# Side-chain replacements in a nanobody against DOPA 4,5-dioxygenase

Target, DOPA 4,5-dioxygenase from Dipodascaceae (possibly a single domain): MKDNKPGPNFNANFISYDIHTYYNQNYEGSRQEAKALYDKLVEDFSDEIAKGELNVYDLVDEPAGIHPIGMWEIDFKSPELFSRLVPWYQWNHGNLSVLVHPFSSKGARADHTNHALWIGDRVNLIKDKL

Starting nanobody: EVQLVESGGGVVQPGGSLRLSCVASRIGYRLDQVAWYRQTPGNQRDWLATIAFPTFIKYADSVKGRFTVSRDNAKNTVYLQMNSLRPEDTALYYCRDFKYDYWGQGTLVTVSS

Computed backbone of the complex, before any changes:
Amino acid sequence: MKDNKPGPNFNANFISYDIHTYYNQNYEGSRQEAKALYDKLVEDFSDEIAKGELNVYDLVDEPAGIHPIGMWEIDFKSPELFSRLVPWYQWNHGNLSVLVHPFSSKGARADHTNHALWIGDRVNLIKDKL
Amino acid sequence: EVQLVESGGGVVQPGGSLRLSCVASRIGYRLDQVAWYRQTPGNQRDWLATIAFPTFIKYADSVKGRFTVSRDNAKNTVYLQMNSLRPEDTALYYCRDFKYDYWGQGTLVTVSS
């Protein structure tokens, strides 16, 4: 039986993490790259998805809410998944911009700005909707 | 608060079939990320199958090829079709929503001759 050491605990103010992957829905090349990354994530983390440890949502091929272009998102509560997912995105994101942010007690504006981590180029979110 | 409601359980002979249904108690609550589990007395709940977002489906090895999970979005209902049932499939069957970790109360399936 393998020894699965726990990862670091999130602090008391960080409940979970969201990761958004952005793409330009108006260009076929960008849509194809986004779909390929989505499929690779689903393949590489299929056990975690099946057990509900990692939630994966459908691609949204249009601006919605604060998101000015197409995107898809995941969420999770496990520090162990954080330690696997962030390097996975750093290695695999290609040309796509990726936002990593917590769900925290400071609220959505802080989480999408001051607490945000970007992999690749930053996307200008529609902040007045925060 | 939302409750999930399973239905379709019953008594069936070995080799028979049943279709279980899972619905949410609140109209408008979408069942996007749902799994089926089963439990026998004295044991933990065993994961059987997951259906999430339009194309993700995965099965436990113990039921692969015999059970099929599906979703009817118009009825906001998740199904578990169980074929070639065996006595060891006798259990209380639950659906679980992953978004907010809601469970149902279960529906009993008994496979006996």
């Amino acid at each position: 039986m393998k020894d699965n050491k726990p990862g670091p605990n999130f602090n008391a103010n960080f409940i979970s993490y969201d990761i958004h992957t952005y793409y330009n829905q108006n260009y076929e090349g960008s849509r194809q790259e986004a779909k390929a990354l989505y499929d690779k994530l689903v393949e590489d983390f299929s056990d975690e998805i099946a057990k509900g440890e990692l939630n994966v949502y459908d691609l949204v091929d249009e601006p919605a809410g604060i998101h000015p272009i197409g995107m898809w998102e995941i969420d999770f509560k496990s520090p162990e998944l954080f330690s696997r997912l962030v390097p996975w995105y750093q290695w695999n994101h290609g040309n796509l911009s990726v936002l990593v942010h917590p769900f925290s007690s400071k609220g959505a504006r802080a989480d999408h700005t001051n607490h945000a981590l970007w992999i690749g180029d930053r996307v200008n979110l529609i902040k007045d909707k925060l | 608060e939302v409750q999930l409601v399973e239905s379709g359980g019953g008594v069936v002979q070995p080799g028979g079939s049943l279709r279980l249904s899972c619905v949410a108690s609140r109209i408008g609550y979408r069942l996007d990320q749902v799994a089926w589990y089963r439990q026998t007395p004295g044991n933990q709940r065993d994961w059987l199958a997951t259906i999430a977002f339009p194309t993700f489906i995965k099965y436990a090895d113990s039921v692969k090829g015999r059970f099929t999970v599906s979703r009817d979005n118009a009825k906001n209902t998740v199904y578990l079709q169980m074929n070639s049932l065996r006595p060891e499939d006798t259990a209380l069957y639950y659906c679980r929503d992953f978004k907010y970790d809601y469970w149902g109360q279960g529906t009993l399936v008994t496979v006996s001759s």

The site comprised a helical surface of the target (Tyr38, Val42, Ser46, Asp47, Ile49, Ala50, Lys51), the strand from Leu54 to Tyr57, and nearby loop residues. The nanobody approached it with its three binding loops, CDR1 to CDR3, and part of its framework. Residues are numbered sequentially along each chain, not by an antibody scheme.

All structures and binding effects were computed rather than measured, and may be mistaken. Each candidate was built from and compared with the reference, the best design up to that point.

## 1. Phe98Tyr

With Phe98Tyr, the binder was predicted to grip the target better. The CDR3 phenylalanine had rested against target Ala50, Lys51 and Gly52. Tyrosine kept these contacts and added a hydrogen bond to the Ala50 backbone, suggesting that its hydroxyl found a partner without displacing the ring. This candidate became the reference.

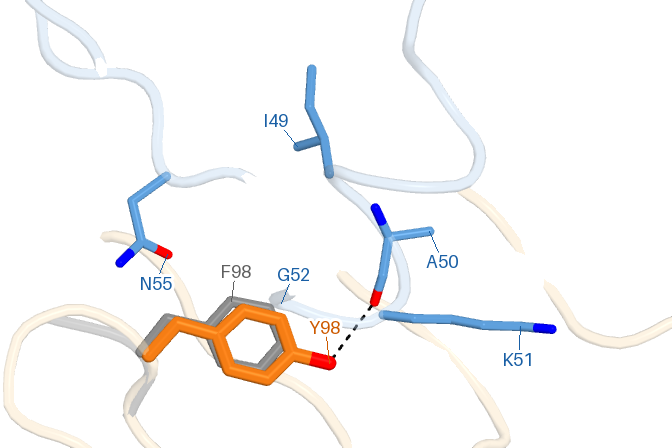
Phe98Tyr near target Ala50, Lys51 and Gly52, with the old side chain gray, the new one orange and target residues blue. In every panel, a dashed line is a polar contact in that particular model; the text follows the consensus of the predictions, so the two can differ.

## 2. Phe56Pro and Lys99Arg

Following Phe56Pro and Lys99Arg, the modelled complex was far less stable. Phe56 in CDR2 had covered target Val42, Ser46, Ile49 and Ala50, whereas Lys99 in CDR3 had only grazed target Tyr57. The candidate could not be placed reliably and was discarded. Losing the ring was a likely cause, although neither replacement was isolated.

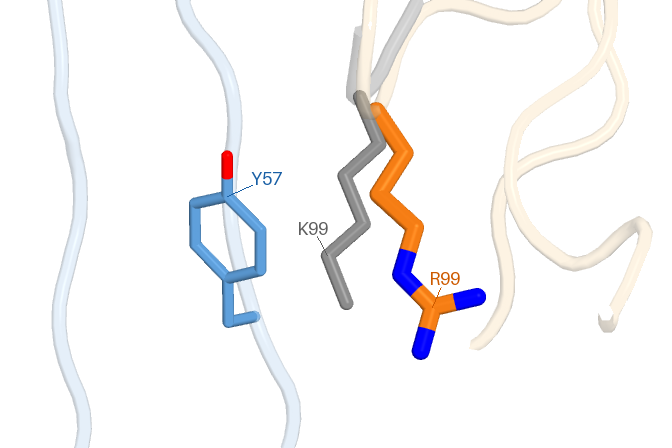
Lys99Arg near target Tyr57, overlaid on the reference pose.

## 3. Tyr29Phe

The interface after Tyr29Phe was plausibly more stable, according to the model. Neither residue at this CDR1 position made lasting contact with the target. However, binder Lys99 now lay against target Asn55 and hydrogen-bonded to the Val56 backbone, so the benefit was probably indirect. The replacement was carried forward.

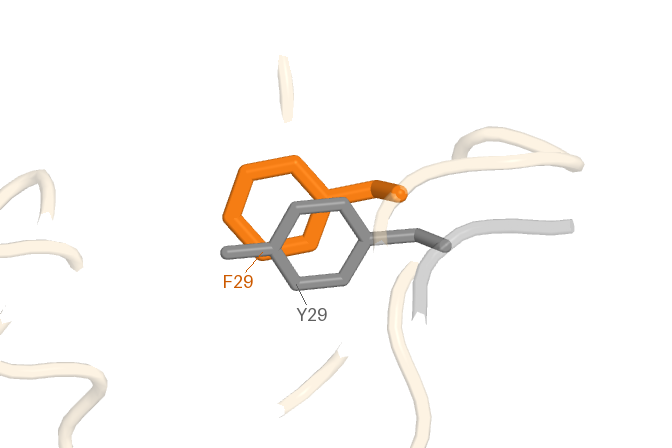
Tyr29Phe, with no target residue near enough to be drawn.

## 4. Thr50Gln

Thr50Gln was tried, and predicted binding dropped sharply. The CDR2 threonine had sat against target Ala50 and hydrogen-bonded to its backbone. Glutamine gave no dependable binding arrangement, perhaps because it was too long for such close quarters. Threonine stayed.

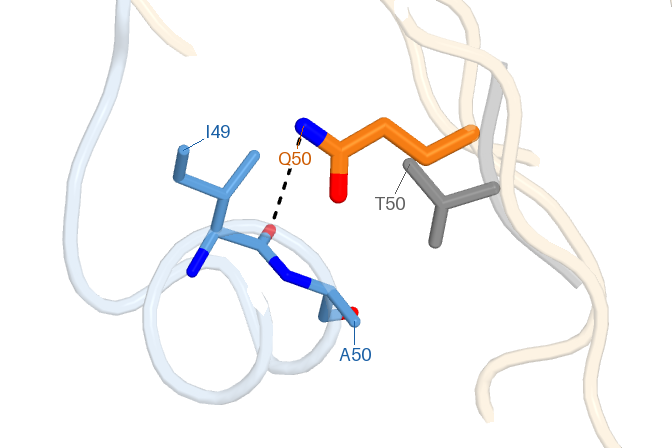
Thr50Gln beside target Ile49 and Ala50.

## 5. Phe53Tyr

With Phe53Tyr, the predicted grip was about the same. This CDR2 position hydrogen-bonded to target Tyr38 through its own backbone, which either residue could provide. Tyrosine also reached target Asp58, without evident benefit, and was not adopted.

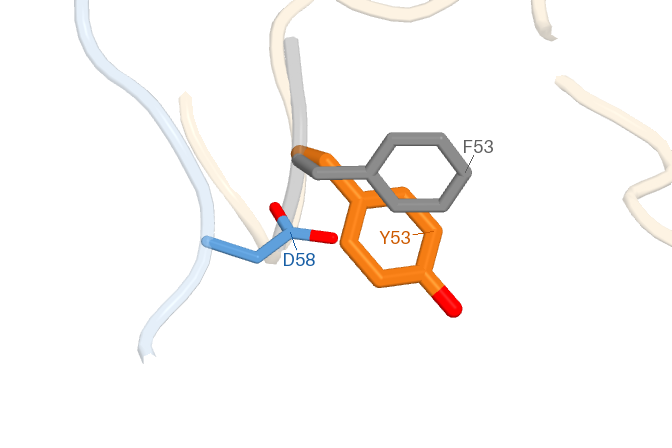
Phe53Tyr beside target Asp58.

## 6. Phe53Leu and Tyr100Gly

Following Phe53Leu and Tyr100Gly, the computed complex was more stable. Leucine preserved the bond from the binder backbone to target Tyr38, and CDR3 position 100 had no persistent target contact before or after. The contacts did not explain the gain, and neither replacement could be credited alone. Both entered the reference.

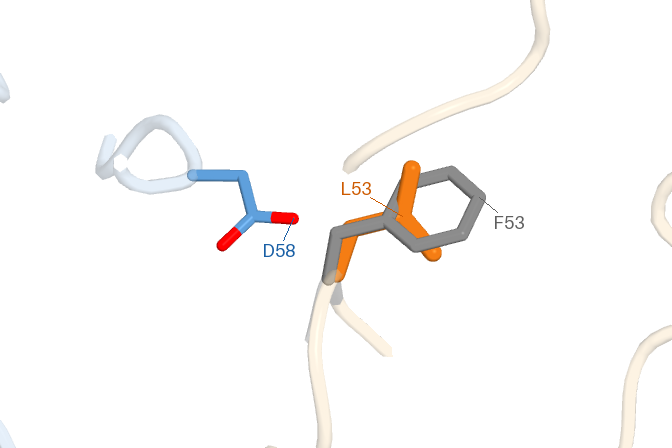
Phe53Leu near target Asp58.

## 7. Gly28Pro

The modelled interface after Gly28Pro was plausibly as stable as before. Neither residue engaged the target consistently, and CDR1 apparently tolerated the more rigid backbone. The reference was unchanged.

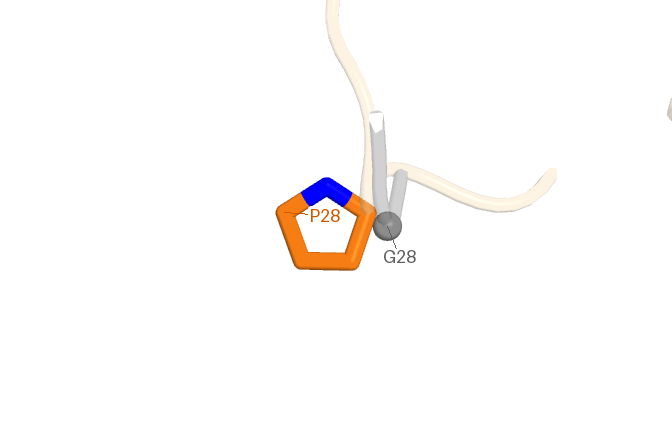
Gly28Pro, with no target residue within drawing range.

## 8. Arg96Lys

When Arg96Lys was tried, binding held steady in the model. The CDR3 arginine had only brushed target Asn4. Lysine kept the charge but lost that marginal contact, while binder Lys58 settled against target Asp47. The replacement was not retained.

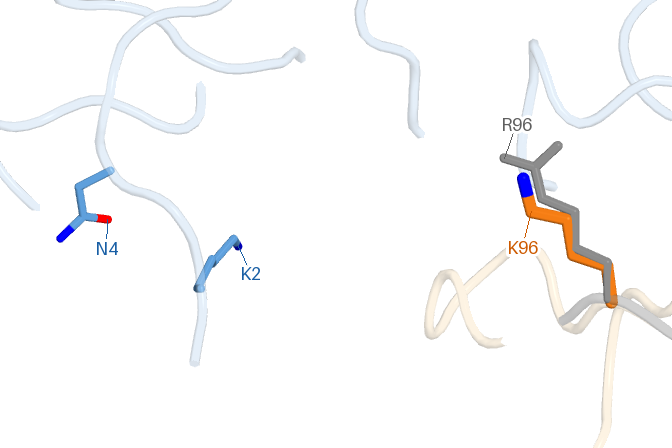
Arg96Lys near target Lys2 and Asn4.

## 9. Phe56Arg

With Phe56Arg, the binder was expected to grip far worse, and no trustworthy pose emerged. This single replacement removed the ring from target Val42, Ser46, Ile49 and Ala50. A flexible, charged side chain was presumably a poor match for that largely nonpolar patch. Phenylalanine stayed.

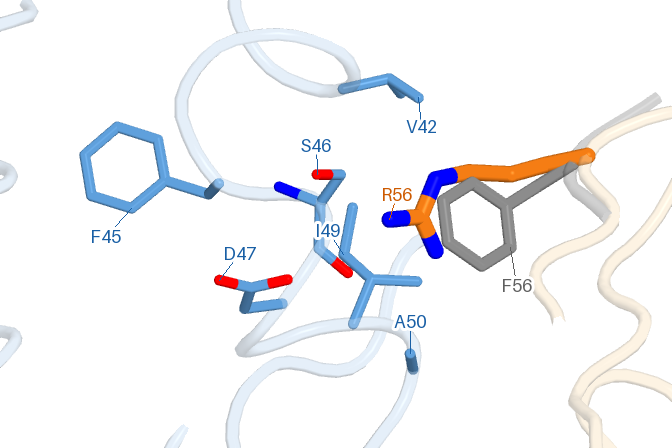
Phe56Arg near target Val42, Ser46, Ile49 and Ala50, overlaid on the reference pose.

## 10. Phe56Leu and Lys99Met

Following Phe56Leu and Lys99Met, the predicted complex was much less stable. Leucine still touched target Ser46 and Ile49 but no longer reached Val42 or Ala50. Methionine remained against target Asn55 and Tyr57 but, lacking the lysine amine, lost the hydrogen bond to the Val56 backbone.

Elsewhere, binder Gln33 in CDR1 lost its backbone partners at target Ile49 and Leu54, and binder Pro54 left target Asp58, although binder Lys58 gained packing against target Asp47. Either replacement could have been responsible, and both were dropped.

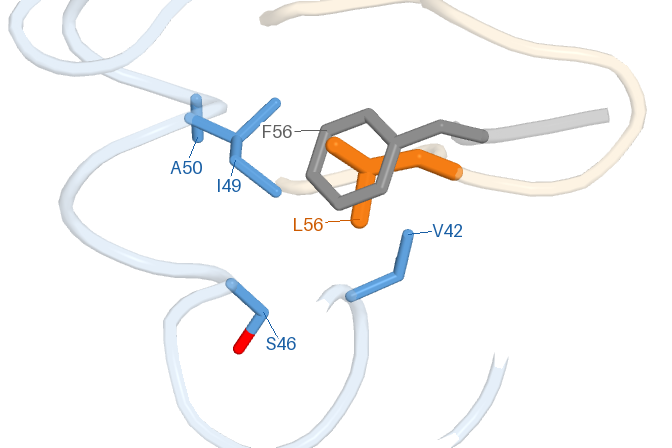
Phe56Leu beside target Val42, Ser46, Ile49 and Ala50.

## 11. Phe56Lys and Arg96His

The interface after Phe56Lys and Arg96His was plausibly far less stable, as the model could not settle on a pose. Binder Arg96 had contributed only a glancing contact with target Asn4, so exchanging the ring on the helical patch for a charge was the likelier cause. The reference stood.

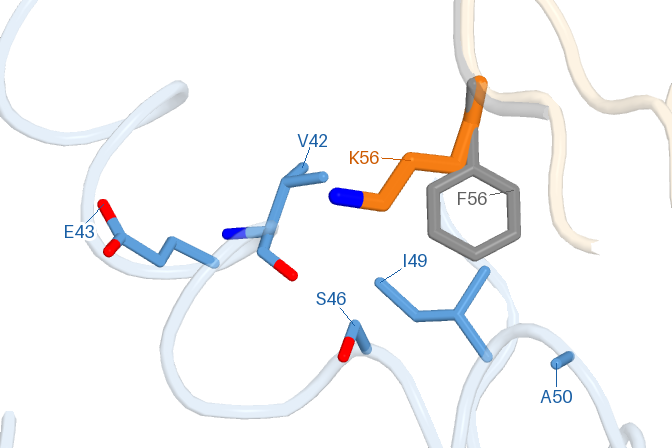
Phe56Lys near target Val42, Glu43, Ser46, Ile49 and Ala50, overlaid on the reference pose.

## 12. Lys99Tyr

Lys99Tyr was tried, and computed binding fell steeply. Tyrosine kept contact with target Tyr57 but gave up Asn55 and the bond to the Val56 backbone. The binder shifted, and its Gln33 lost hydrogen bonds to the backbone of target Ile49, Leu54 and Val56. The slender, amine-tipped lysine, which was retained, appeared to help align the binder with the strand.

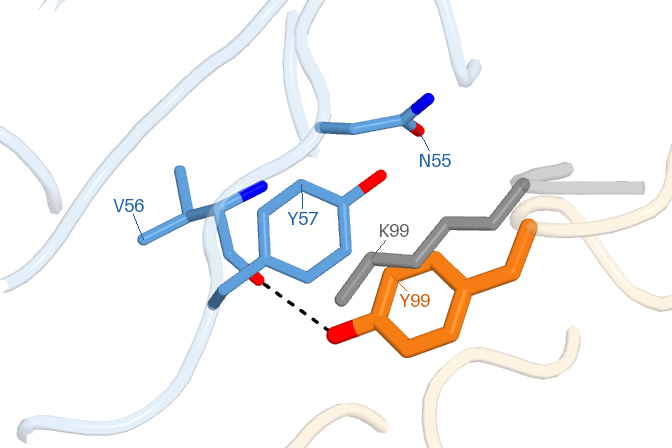
Lys99Tyr beside target Asn55, Val56 and Tyr57.

## 13. Phe56Gly and Tyr98His

With Phe56Gly and Tyr98His, the modelled grip was far worse, and the binder's placement was uncertain. Glycine left no side chain to cover the helical patch, while histidine offered a shorter ring where tyrosine had bonded to the target Ala50 backbone. Their effects were not separated, and neither was kept.

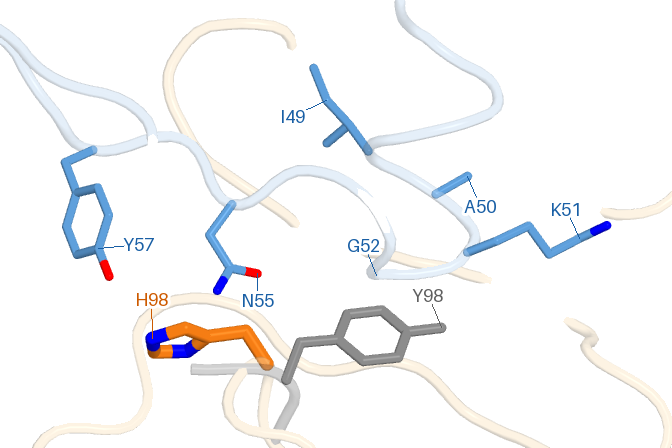
Tyr98His near target Ala50, Lys51 and Gly52, overlaid on the reference pose.

## 14. Tyr98Asp

Following Tyr98Asp, the complex was predicted to be far less stable. Aspartate touched only target Gly52, losing the packing against Ala50 and Lys51 and the backbone hydrogen bond. A short, charged side chain seemed unable to supply either the ring's surface or the hydroxyl's reach. Tyrosine stayed.

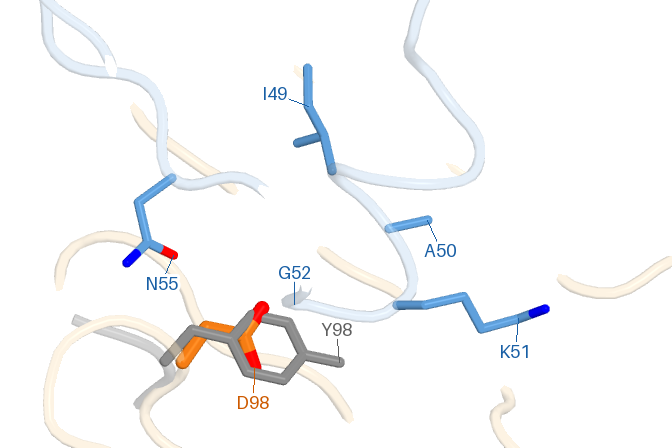
Tyr98Asp near target Ala50, Lys51 and Gly52.

## 15. Pro54Lys and Lys99Asn

The computed interface after Pro54Lys and Lys99Asn was plausibly less stable. The CDR2 proline had nestled against target Tyr38 and Asp58, whereas lysine merely skimmed Asp58, despite its opposite charge. Asparagine, perhaps too short, lost target Asn55 and Val56 and scarcely reached Tyr57. Binder Gln33 again released target Ile49 and Leu54, while binder Lys58 gained packing against target Asp47. The pair, whose effects could not be separated, was discarded.

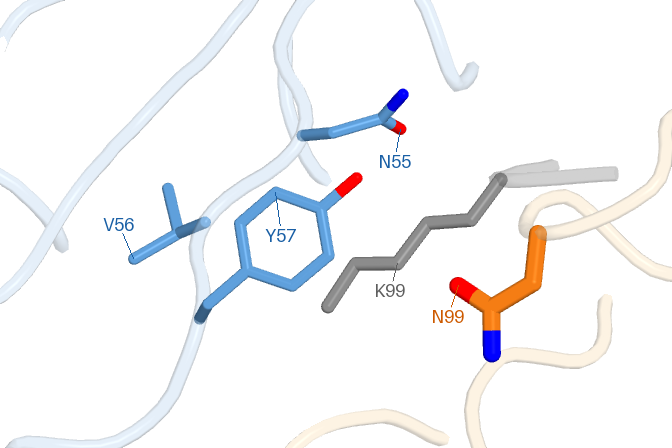
Lys99Asn near target Asn55, Val56 and Tyr57.

## 16. Leu53Asn and Phe56Ser

When Leu53Asn and Phe56Ser were tried, predicted binding dropped heavily and no reliable pose was found. Binder Leu53 had bonded to target Tyr38 through its backbone, which asparagine could in principle also do. Suspicion therefore fell mainly on the small, polar serine facing the helical patch. Neither was carried forward.

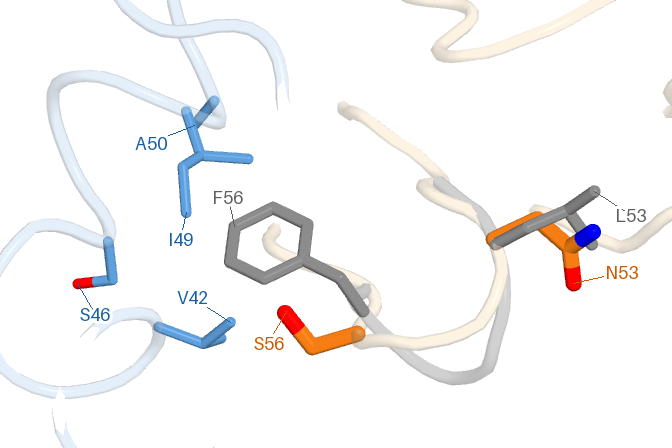
Phe56Ser and Leu53Asn with target Val42, Ser46, Ile49 and Ala50, overlaid on the reference pose.

## 17. Phe56Gly

With Phe56Gly alone, the expected grip was far worse, again without a credible pose. Losing phenylalanine was thus damaging even when no charge was introduced, and could by itself account for candidate 13. The reference was kept.

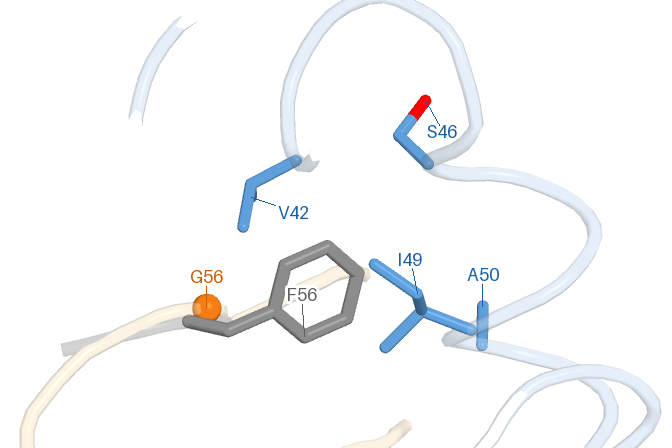
Phe56Gly near target Val42, Ser46, Ile49 and Ala50, overlaid on the reference pose.

## 18. Thr50Met and Pro54Val

Following Thr50Met and Pro54Val, the modelled complex was much less stable. Methionine touched target Ile49 and Ala50 but lost the backbone hydrogen bond, and valine held neither target Tyr38 nor Asp58.

The binder moved: its Gln33 lost bonds to target Ile49 and Leu54, and its framework Trp47 left target Lys51. New packing of binder Gln33 against target Asn55, and of binder Leu53 against target Tyr38, did not compensate. As with glutamine, a longer side chain at binder position 50 may have crowded the site, although valine could also have contributed. Both were dropped.

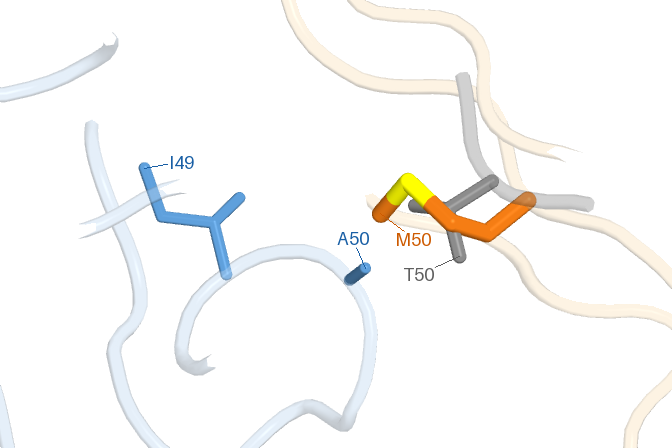
Thr50Met beside target Ile49 and Ala50.

## Final design and site preferences

Candidate 6 was the best overall, carrying Tyr29Phe, Phe53Leu, Phe98Tyr and Tyr100Gly. It was predicted to bind far better than the starting nanobody, with a confidently modelled interface.

Final sequence: EVQLVESGGGVVQPGGSLRLSCVASRIGFRLDQVAWYRQTPGNQRDWLATIALPTFIKYADSVKGRFTVSRDNAKNTVYLQMNSLRPEDTALYYCRDYKGDYWGQGTLVTVSS

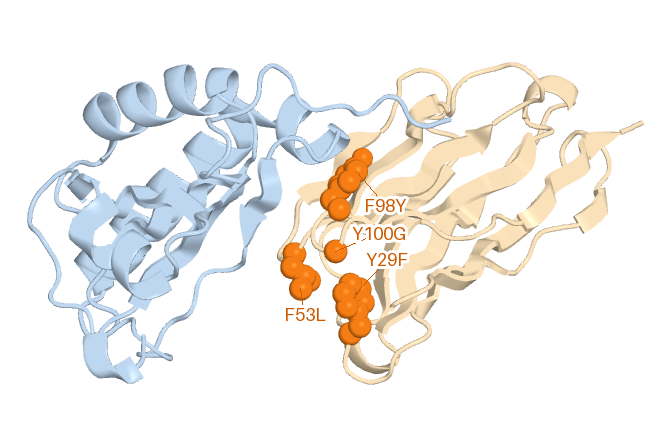
The final complex, with the target pale blue, the binder pale orange and side chains that differ from the start as orange spheres.

The predictions favored a large nonpolar ring at binder position 56, covering target Val42, Ser46, Ile49 and Ala50. They also favored hydrogen bonds to the target backbone: from compact Thr50 and aromatic Tyr98 to target Ala50, and from long, amine-tipped Lys99 to target Val56. Binder Pro54 fitted against target Tyr38 and Asp58, although it was never replaced alone.

Several unvaried binder residues completed the interface. Gln33 bonded to the backbone of target Ile49, Leu54 and Val56, Trp47 engaged target Ala50 and Lys51, and Trp103 lay against target Lys2. Lys58 and Asp101 formed salt bridges with target Asp47 and Lys2, respectively.

Binder positions 28, 53 and 96 tolerated some variation. The predictions argued against small or charged residues at binder position 56, longer side chains at 50, a short acidic residue at 98, and replacements at 99 that gave up the hydrogen bond to the target strand.